The target is Activator of Hsp90 ATPase homologue 1/2-like C-terminal domain-containing protein, from Roseobacteraceae.

Target sequence: MTDTIIQKSIYLRATKAEVWDYLTKPDKLAIWFHKPKVALADGQDYAMFGTESGDKLMWGKVNEARPHDYLEYTFTIAPMGDATSTVKWTLEDVAGGTRLSLEHSGLPQGADAFGLTLALDKGWDEHLGRMRSDVHAE

Starting nanobody (VHH), numbered sequentially along the chain: EVQLLESGGGEVQPGGSLRLSCAASGFPIGDMLLHWYRQAPGKQREWVSTIFNKGFIYYAESVKGRFTISRDNAKNTLYLQMSSLRAEDTAVYYCARTESFLFGDSVWGQGTLVTVKP

Predicted structure:
């Protein structure tokens, strides 16, 4: 039995330090994702808000932040109710840039949850595409 | 132009029923995440229900078993069937579309008032 896990990797013409800013700083996150009130920091609760509406769109706790290397936080959105999931970001140096990898796990399993899996799978592709476009705009 | 317009609100007795409609224009609602939210006077806006294409449907615990979300893609309309209404269900009800699946900012309607009177 294989658990449902969403995994994505993209390549960015940027340093790990620059990519880290895109993952943690409010003004950078607002470009491609949602805006937290303060930078994501190790061990802290967080919430991210819509850049137009101001509504709280997602929330959780930063389980681990190793600057420029690894970011892990729990992930909840309203349709998940009290359920939570885990998002893990890994940054790796490659020749010419950074490979950024995402793992989103702890998702509801089974056929009844597959619609949520499809929604998150598509959503991550769309948001990561926005990040890549902004990083490579030159 | 993308717009959402709610209708069907009104006054109802406790235990009564109402059906809210949300007419979408400027986009087809098929394959979209669509939501109902509500805001009672003096309270924060509260998520009520979400529907995604292919039968993905979730409800807030406070309305589960009493409210039913549905959509009619041919009419480009989202519905909320509310039954067994209680005083705490009094609120302005909003429909919303998430631009990006589950992560994006929402496009909101202007709301329709539901009042449950004693």
């Amino acid at each position: 039995m294989t658990d449902t896990i969403i995994q994505k990797s993209i390549y960015l013409r940027a340093t790990k330090a620059e990519v880290w800013d895109y993952l943690t700083k409010p003004d950078k996150l607002a470009i491609w994702f949602h805006k937290p009130k303060v930078a994501l920091a190790d061990g802290q609760d967080y919430a991210m808000f819509g850049t137009e509406s101001g509504d709280k769109l997602m929330w959780g706790k930063v389980n681990e932040a190793r600057p420029h290397d690894y970011l892990e936080y729990t992930f909840t959105i309203a349709p998940m109710g009290d359920a939570t999931s885990t998002v893990k970001w890994t940054l790796e140096d490659v020749a010419g840039g950074t490979r950024l990898s995402l793992e989103h796990s702890g998702l509801p399993q089974g056929a009844d949850a597959f619609g949520l899996t499809l929604a998150l799978d598509k959503g991550w592709d769309e948001h990561l595409g926005r990040m890549r476009s902004d990083v490579h705009a030159e | 132009e993308v717009q959402l317009l709610e209708s069907g609100g009104g006054e109802v007795q406790p235990g009564g029923s109402l059906r809210l409609s949300c007419a979408a224009s400027g986009f087809p609602i098929g394959d979209m995440l669509l939501h109902w939210y509500r805001q009672a006077p003096g309270k924060q806006r509260e998520w009520v229900s979400t529907i995604f294409n292919k039968g993905f449907i979730y409800y807030a615990e406070s309305v589960k078993g009493r409210f039913t979300i549905s959509r009619d893609n041919a009419k480009n309309t989202l519905y909320l069937q509310m039954s067994s209404l209680r005083a705490e269900d009094t609120a302005v009800y909003y429909c919303a579309r998430t631009e990006s699946f589950l992560f994006g900012d929402s496009v909101w309607g202007q709301g329709t008032l539901v009042t449950v009177k004693p």

All structures here are computer models, and every effect on binding is predicted from them rather than measured.

## Round 1

With Phe52→Ser/Ser100→Gly/Phe103→Pro/Asp105→Ile in the binder, computed binding goes down sharply from the starting design. The variant cannot be placed reliably, so only the old contacts are known. In CDR3, Phe103 sits in a largely aromatic target pocket formed by Phe33, His34, Phe75, Leu120, Gly123, Trp124 and His127, while Ser100 and Asp105 supply hydrogen bonds. CDR2's Phe52 only grazes the target. Losing the pocket ring is a plausible cause, though it is not isolated.

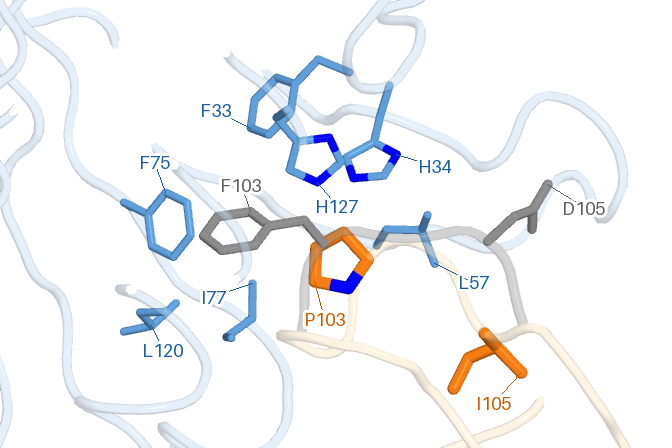
Phe103→Pro and Asp105→Ile with target Phe33, His34, Phe75 and His127, showing old side chains in gray, new ones in orange and target residues in blue. These views use one predicted model apiece and draw its polar contacts as dashes; a bond that most other predictions lack is treated as absent in the text.

## Round 2

Phe101→Leu scores about level with the starting design, which remains the running best. This CDR3 phenylalanine rests against target Ala119 and Lys122, whereas leucine reaches Ile77, Pro79 and Ala119. Nearby, the backbone hydrogen bond to target His34 passes from binder Phe103 to Leu102, and Ser100 loses its bond to target His127. One hydrophobic arrangement seems to be traded for a comparable one.

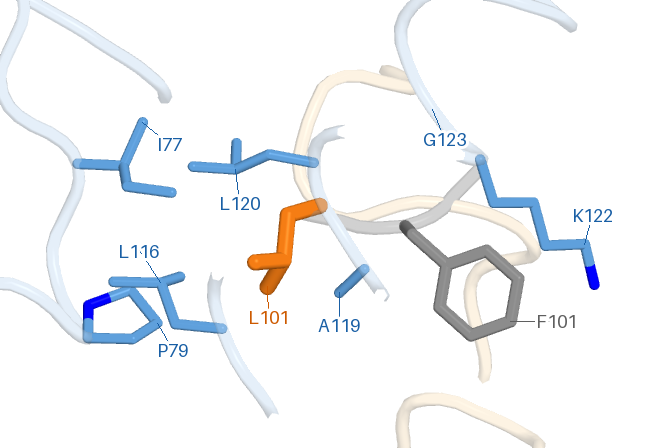
Phe101→Leu beside target Ile77, Pro79, Ala119 and Lys122.

## Round 3

Tyr58→Ile/Phe101→Tyr/Leu102→Phe/Phe103→Ser scores below the running best and is dropped. There is no trustworthy model of the new contacts. Serine is too small and polar to replace Phe103 against target Phe33, Phe75 and Trp124, which may explain the loss, but the other substitutions also alter contacting residues.

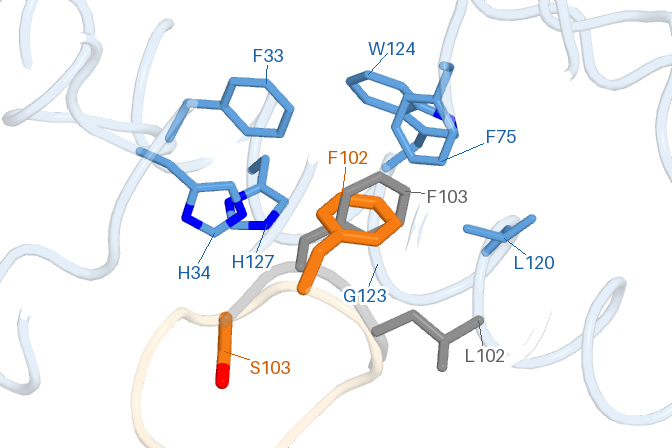
Leu102→Phe and Phe103→Ser with target Phe33, Phe75, Trp124 and His127.

## Round 4

Tyr58→Leu, in CDR2, leaves computed binding essentially unchanged and is not kept. Tyrosine lies against target Pro79, while leucine only brushes Pro79, Asp112 and Leu116. The binder shifts, and its Phe56 loses contact with target Leu116. In this design, the tyrosine ring appears to contribute little.

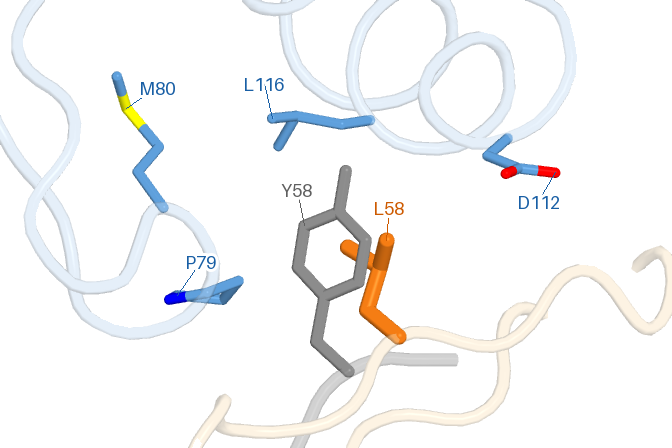
Tyr58→Leu near target Pro79, Asp112 and Leu116.

## Round 5

After Asp105→Ile, the design again scores about the same, so the start stays in place. Aspartate hydrogen-bonds to the backbone of the target's Thr51–Ser53 loop, whereas isoleucine finds no lasting contact. Two things might offset that loss: a negative charge is removed from beside target Glu52, and the binder moves so that its Phe101 gains packing against target Ile77, Pro79 and Leu116.

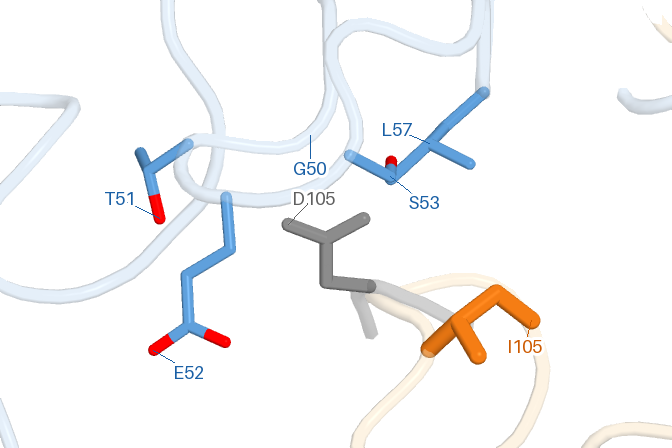
Asp105→Ile at the target loop containing Gly50, Thr51, Glu52 and Ser53.

## Round 6

With Thr98→Ser/Leu102→Phe/Phe103→Ile/Gly104→Ala, computed binding goes up by a large margin. All four substitutions are carried forward in the new running best.

The CDR3 side chains change jobs. Leu102 lay against target Ile77, Ala119 and Leu120, and Phe102 now spans Pro79, Gly115, Leu116 and Ala119. Position 103 leaves the aromatic pocket, with isoleucine settling against target His34, Leu57 and Ile77, and the binder's unchanged Phe101 takes the pocket over. Position 98 has no stable contact before or after, and position 104 remains peripheral.

CDR2 adjusts too: Phe52 meets target Leu118, Phe56 meets target Phe114, and Tyr58 hydrogen-bonds to the backbone of target Asp112. The rearranged loop probably fits the hydrophobic surface better, but no single substitution can take the credit.

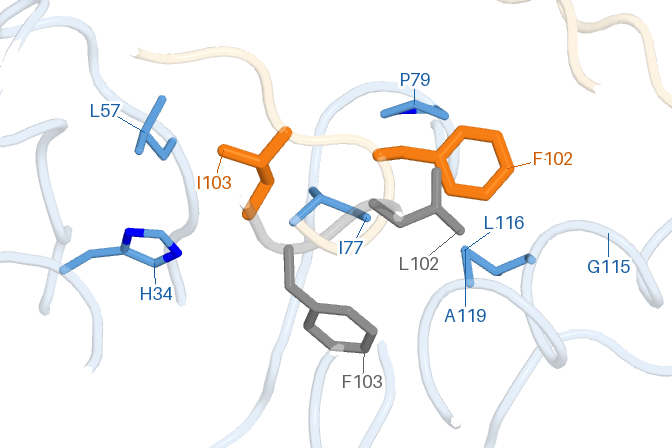
Phe103→Ile and Leu102→Phe with target His34, Leu57, Ile77, Pro79 and Leu116, the old binder laid onto the new pose.

## Round 7

Asp105→Glu scores below the new running best. Aspartate hydrogen-bonds to the target's Thr51–Ser53 loop, but glutamate leaves it and merely skims Arg130. The binder shifts, and its Phe101 loses target Phe33 and Phe75. Since the charge is unchanged, the extra length is the likely problem. Isoleucine was tolerated here in the starting design, so the preference may depend on how CDR3 is arranged.

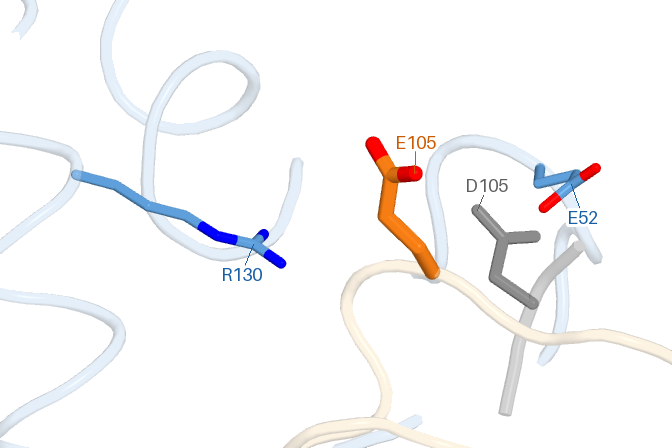
Asp105→Glu with target Glu52 and Arg130, the old binder superimposed on the new pose.

## Round 8

Phe101→Leu, tried on the current design, makes computed binding go down. Phenylalanine fills the pocket of target Phe33, Phe75, Leu120, Gly123, Trp124 and His127. Leucine instead lies against Ile77, Leu116, Ala119 and Leu120, and in the shifted complex binder Ser100 loses target His127. The same substitution was neutral in round 2, presumably because Phe103 occupied the pocket then. A substitution's effect depends on the job the residue currently has.

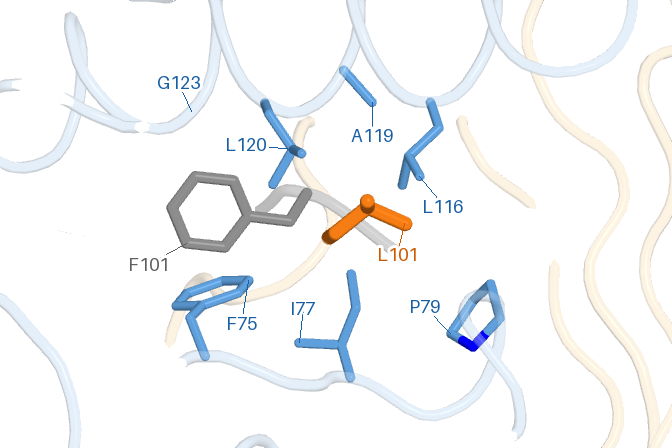
Phe101→Leu among target Phe75, Ile77, Leu116, Ala119 and Leu120.

## Round 9

Phe56→Lys/Tyr58→Leu/Glu99→Arg/Ser100→Asn scores far below the running best. No dependable complex emerges. Beforehand, Phe56 packs against target Phe114 and Gly115, Tyr58 and Ser100 hydrogen-bond to target Asp112 and His127 respectively, and Glu99 just reaches target Glu126. Arginine might look attractive beside that glutamate, but its effect cannot be separated from the other changes.

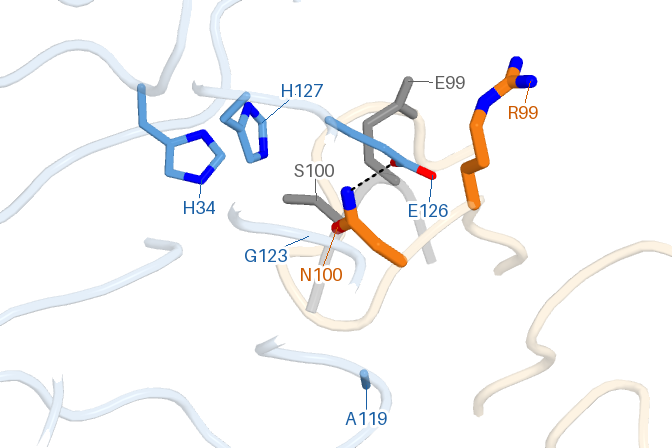
Ser100→Asn and Glu99→Arg near target Gly123, Glu126 and His127.

## Round 10

With Tyr58→Leu alone, computed binding goes down steeply. Leucine packs against target Pro79 but cannot make tyrosine's hydrogen bond to the Asp112 backbone. Binder Phe52 also loses target Leu118, and Phe102 loses target Gly115. In round 4, where this swap made no difference, tyrosine had no such bond, which suggests that its value comes with the new arrangement.

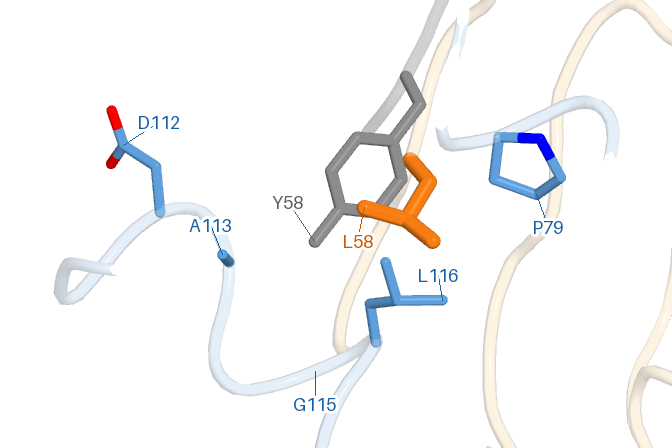
Tyr58→Leu with target Pro79, Asp112 and Leu116.

## Round 11

Tyr58→Arg scores below the running best, so tyrosine stays. Arginine keeps a hydrogen bond to the backbone of target Asp112 and adds one to that of Pro79. However, CDR3 packing loosens at target His127, Gly115 and Ile77. Hydrogen bonding may be why arginine costs less than leucine, while tyrosine's rigid ring may hold the binder in a better position.

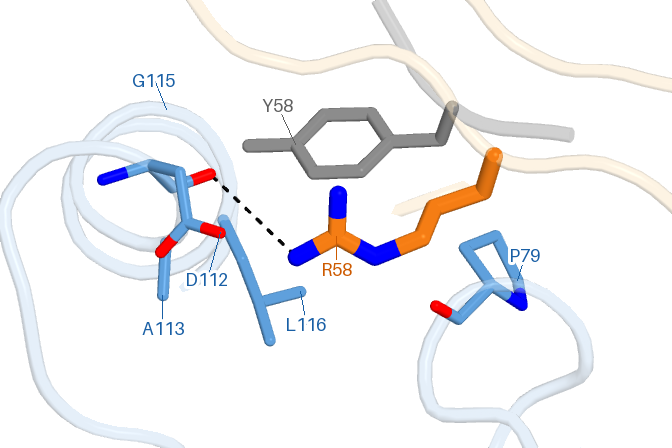
Tyr58→Arg beside target Pro79, Asp112 and Gly115.

## Round 12

Phe56→Glu sends computed binding down a long way. The CDR2 ring rests on target Phe114 and Gly115, whereas glutamate forms a salt bridge with Lys122. The binder moves, breaking Tyr58's bond to target Asp112 and Phe101's contact with target Trp124. The new charge pair apparently cannot pay for the lost packing and the displacement.

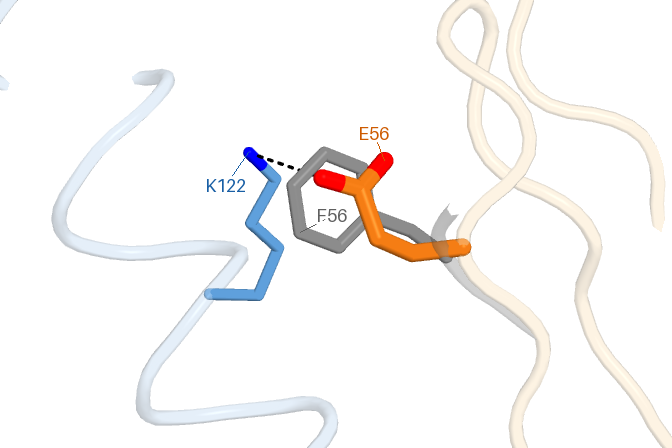
Phe56→Glu with target Lys122, the old binder overlaid on the new pose.

## Round 13

The combination Phe52→Ala/Phe101→Leu/Phe102→Leu/Ala104→Lys scores far below the running best. Alanine gives up Phe52's contacts with target Gly115 and Leu118. CDR3 slips, so Leu101 takes roughly the patch Phe102 held and Leu102 enters the aromatic pocket. Lys104 lands beside target Arg130, a like charge. Smaller hydrophobic side chains and repulsion could both contribute, and simply having the pocket occupied seems insufficient.

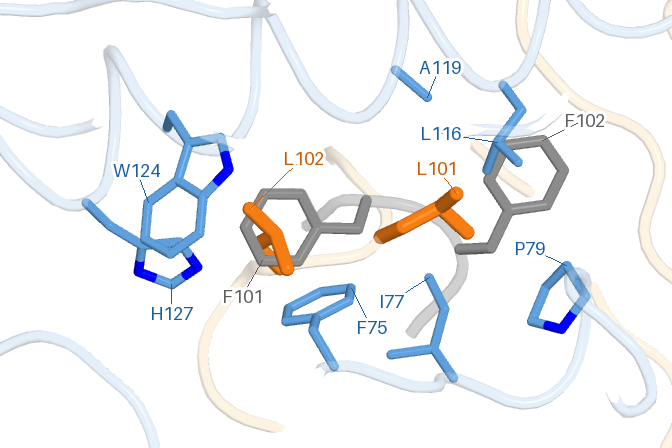
Phe101→Leu and Phe102→Leu with target Phe75, Ile77, Pro79, Trp124 and His127.

## Round 14

For Ile29→Val/Phe56→Lys/Phe102→Leu/Ile103→Phe, computed binding goes down heavily. The binder's placement is too uncertain to read new contacts. Positions 102 and 103 revert to their starting residues, which may undo the round 6 arrangement, and lysine removes the ring facing target Phe114. Ile29, in CDR1, has no regular contact to lose.

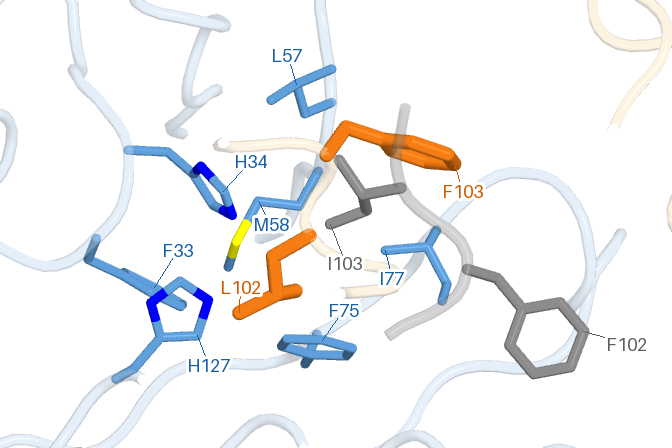
Phe102→Leu and Ile103→Phe with target His34, Leu57, Phe75 and Ile77, the variant laid onto the earlier design's pose.

## Round 15

Leu33→Ala scores above the running best and is carried forward. The binder's CDR1 leucine only grazes target Ala119, and alanine has no persistent contact. Elsewhere, binder Asp105 stops packing against target Leu57, and Tyr58 now hydrogen-bonds to the backbone of target Leu116 as well as Asp112. A smaller side chain might let the neighbouring loops settle, but the contacts do not clearly explain the gain.

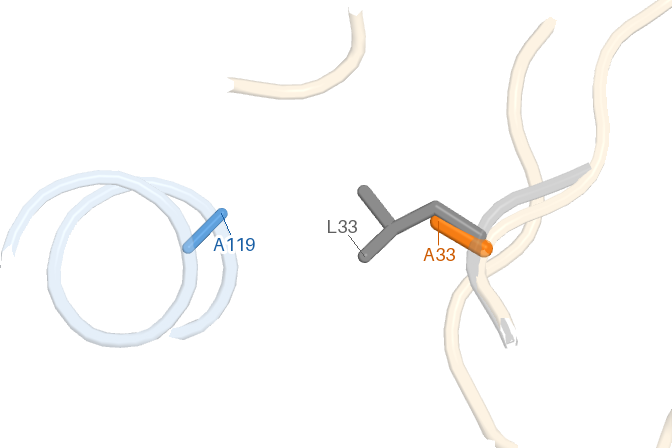
Binder Leu33→Ala near target Ala119.

## Round 16

Ile29→Val/Ser100→Asn/Phe101→Leu/Ile103→Asp scores far below the updated running best. Leu101 leaves the aromatic pocket for target Ile77 and Pro79, and Asp103 trades isoleucine's packing for a salt bridge with target Arg130. Asn100 bonds to target Glu126 instead of His127, while position 29 stays out of contact. Binder Phe102 also loses much of its patch. As in round 12, a new salt bridge accompanies a shifted binder and seems a poor exchange for hydrophobic fit.

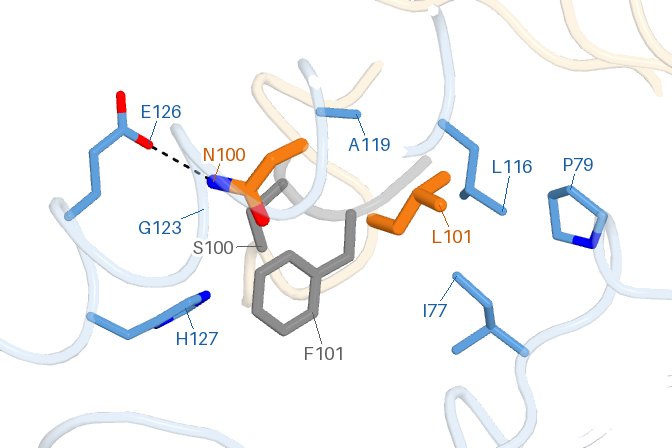
Phe101→Leu and Ser100→Asn with target Ile77, Pro79, Glu126 and His127.

## Round 17

When Ser100→Asn is made by itself, computed binding goes down. Both residues pack against target His127 and hydrogen-bond to it, although with asparagine the bond involves backbone. The larger change is at binder Phe102, which gains target Leu120 but loses Pro79, Gly115 and Leu116. The bulkier residue probably nudges CDR3 out of position.

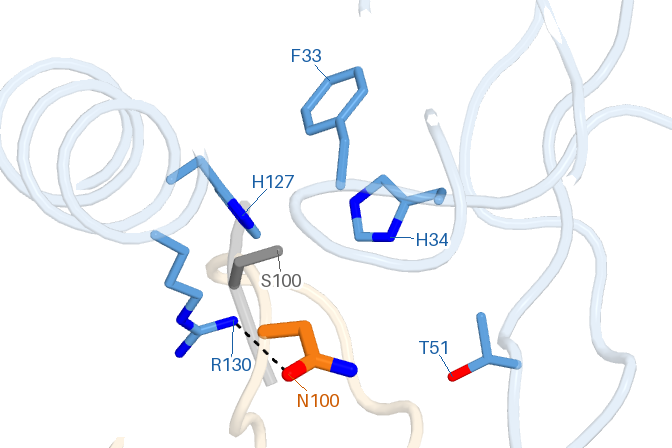
Ser100→Asn with target His34, His127 and Arg130, the old binder laid onto the new pose.

## Round 18

Phe56→Ser/Tyr58→Val/Phe101→Val/Asp105→Ser scores far below the running best and is discarded. The variant has no convincing bound arrangement. Smaller side chains replace the ring against target Phe114, the hydroxyl near target Asp112, the pocket phenylalanine and the carboxylate at the target's Thr51–Ser53 loop. Each position has proved sensitive on its own since round 6, so the damage is probably shared.

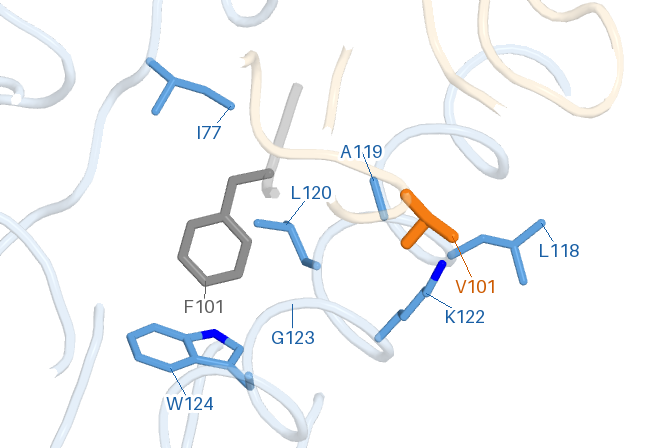
Phe101→Val with target Leu120, Gly123 and Trp124, the variant superimposed on the earlier design's pose.

## What the predictions favor

The best design overall comes from round 15 and carries Leu33→Ala/Thr98→Ser/Leu102→Phe/Phe103→Ile/Gly104→Ala. It scores far above the start, with a moderately confident predicted interface.

Final sequence: EVQLLESGGGEVQPGGSLRLSCAASGFPIGDMALHWYRQAPGKQREWVSTIFNKGFIYYAESVKGRFTISRDNAKNTLYLQMSSLRAEDTAVYYCARSESFFIADSVWGQGTLVTVKP

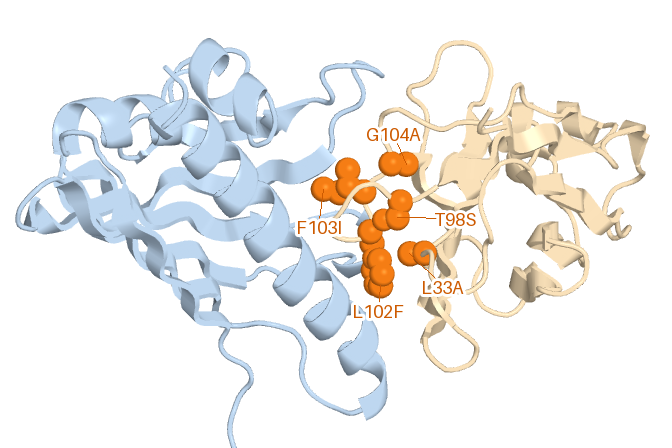
The whole final complex, with the target in pale blue, the binder in pale orange and side chains that differ from the start as orange spheres.

The predictions favor a hydrophobic CDR3 with a phenylalanine in the target pocket around Phe33, Phe75, Trp124 and His127. Binder Phe101 fills that role, while Phe102 covers target Pro79, Gly115, Leu116 and Ala119, and the branched Ile103 fits against target His34, Leu57 and Ile77. The evidence supports these residues as a set.

Short polar side chains are favored on either side: Ser100 at target His127 and Asp105 at the target's Thr51–Ser53 loop. In CDR2, the models prefer aromatics, with Phe56 against target Phe114 and Gly115, and Tyr58 bonded to the backbone of target Asp112 and Leu116. At binder position 33, alanine is preferred to leucine. Framework Arg45 pairs with target Asp55, and Trp47 rests on target Ala78 and Pro79, though neither is tested by substitution.

In this arrangement, the predictions argue against shrinking the pocket phenylalanine, lengthening binder residues 100 or 105, replacing the rings at 56 or 58, or giving up hydrophobic packing for a salt bridge.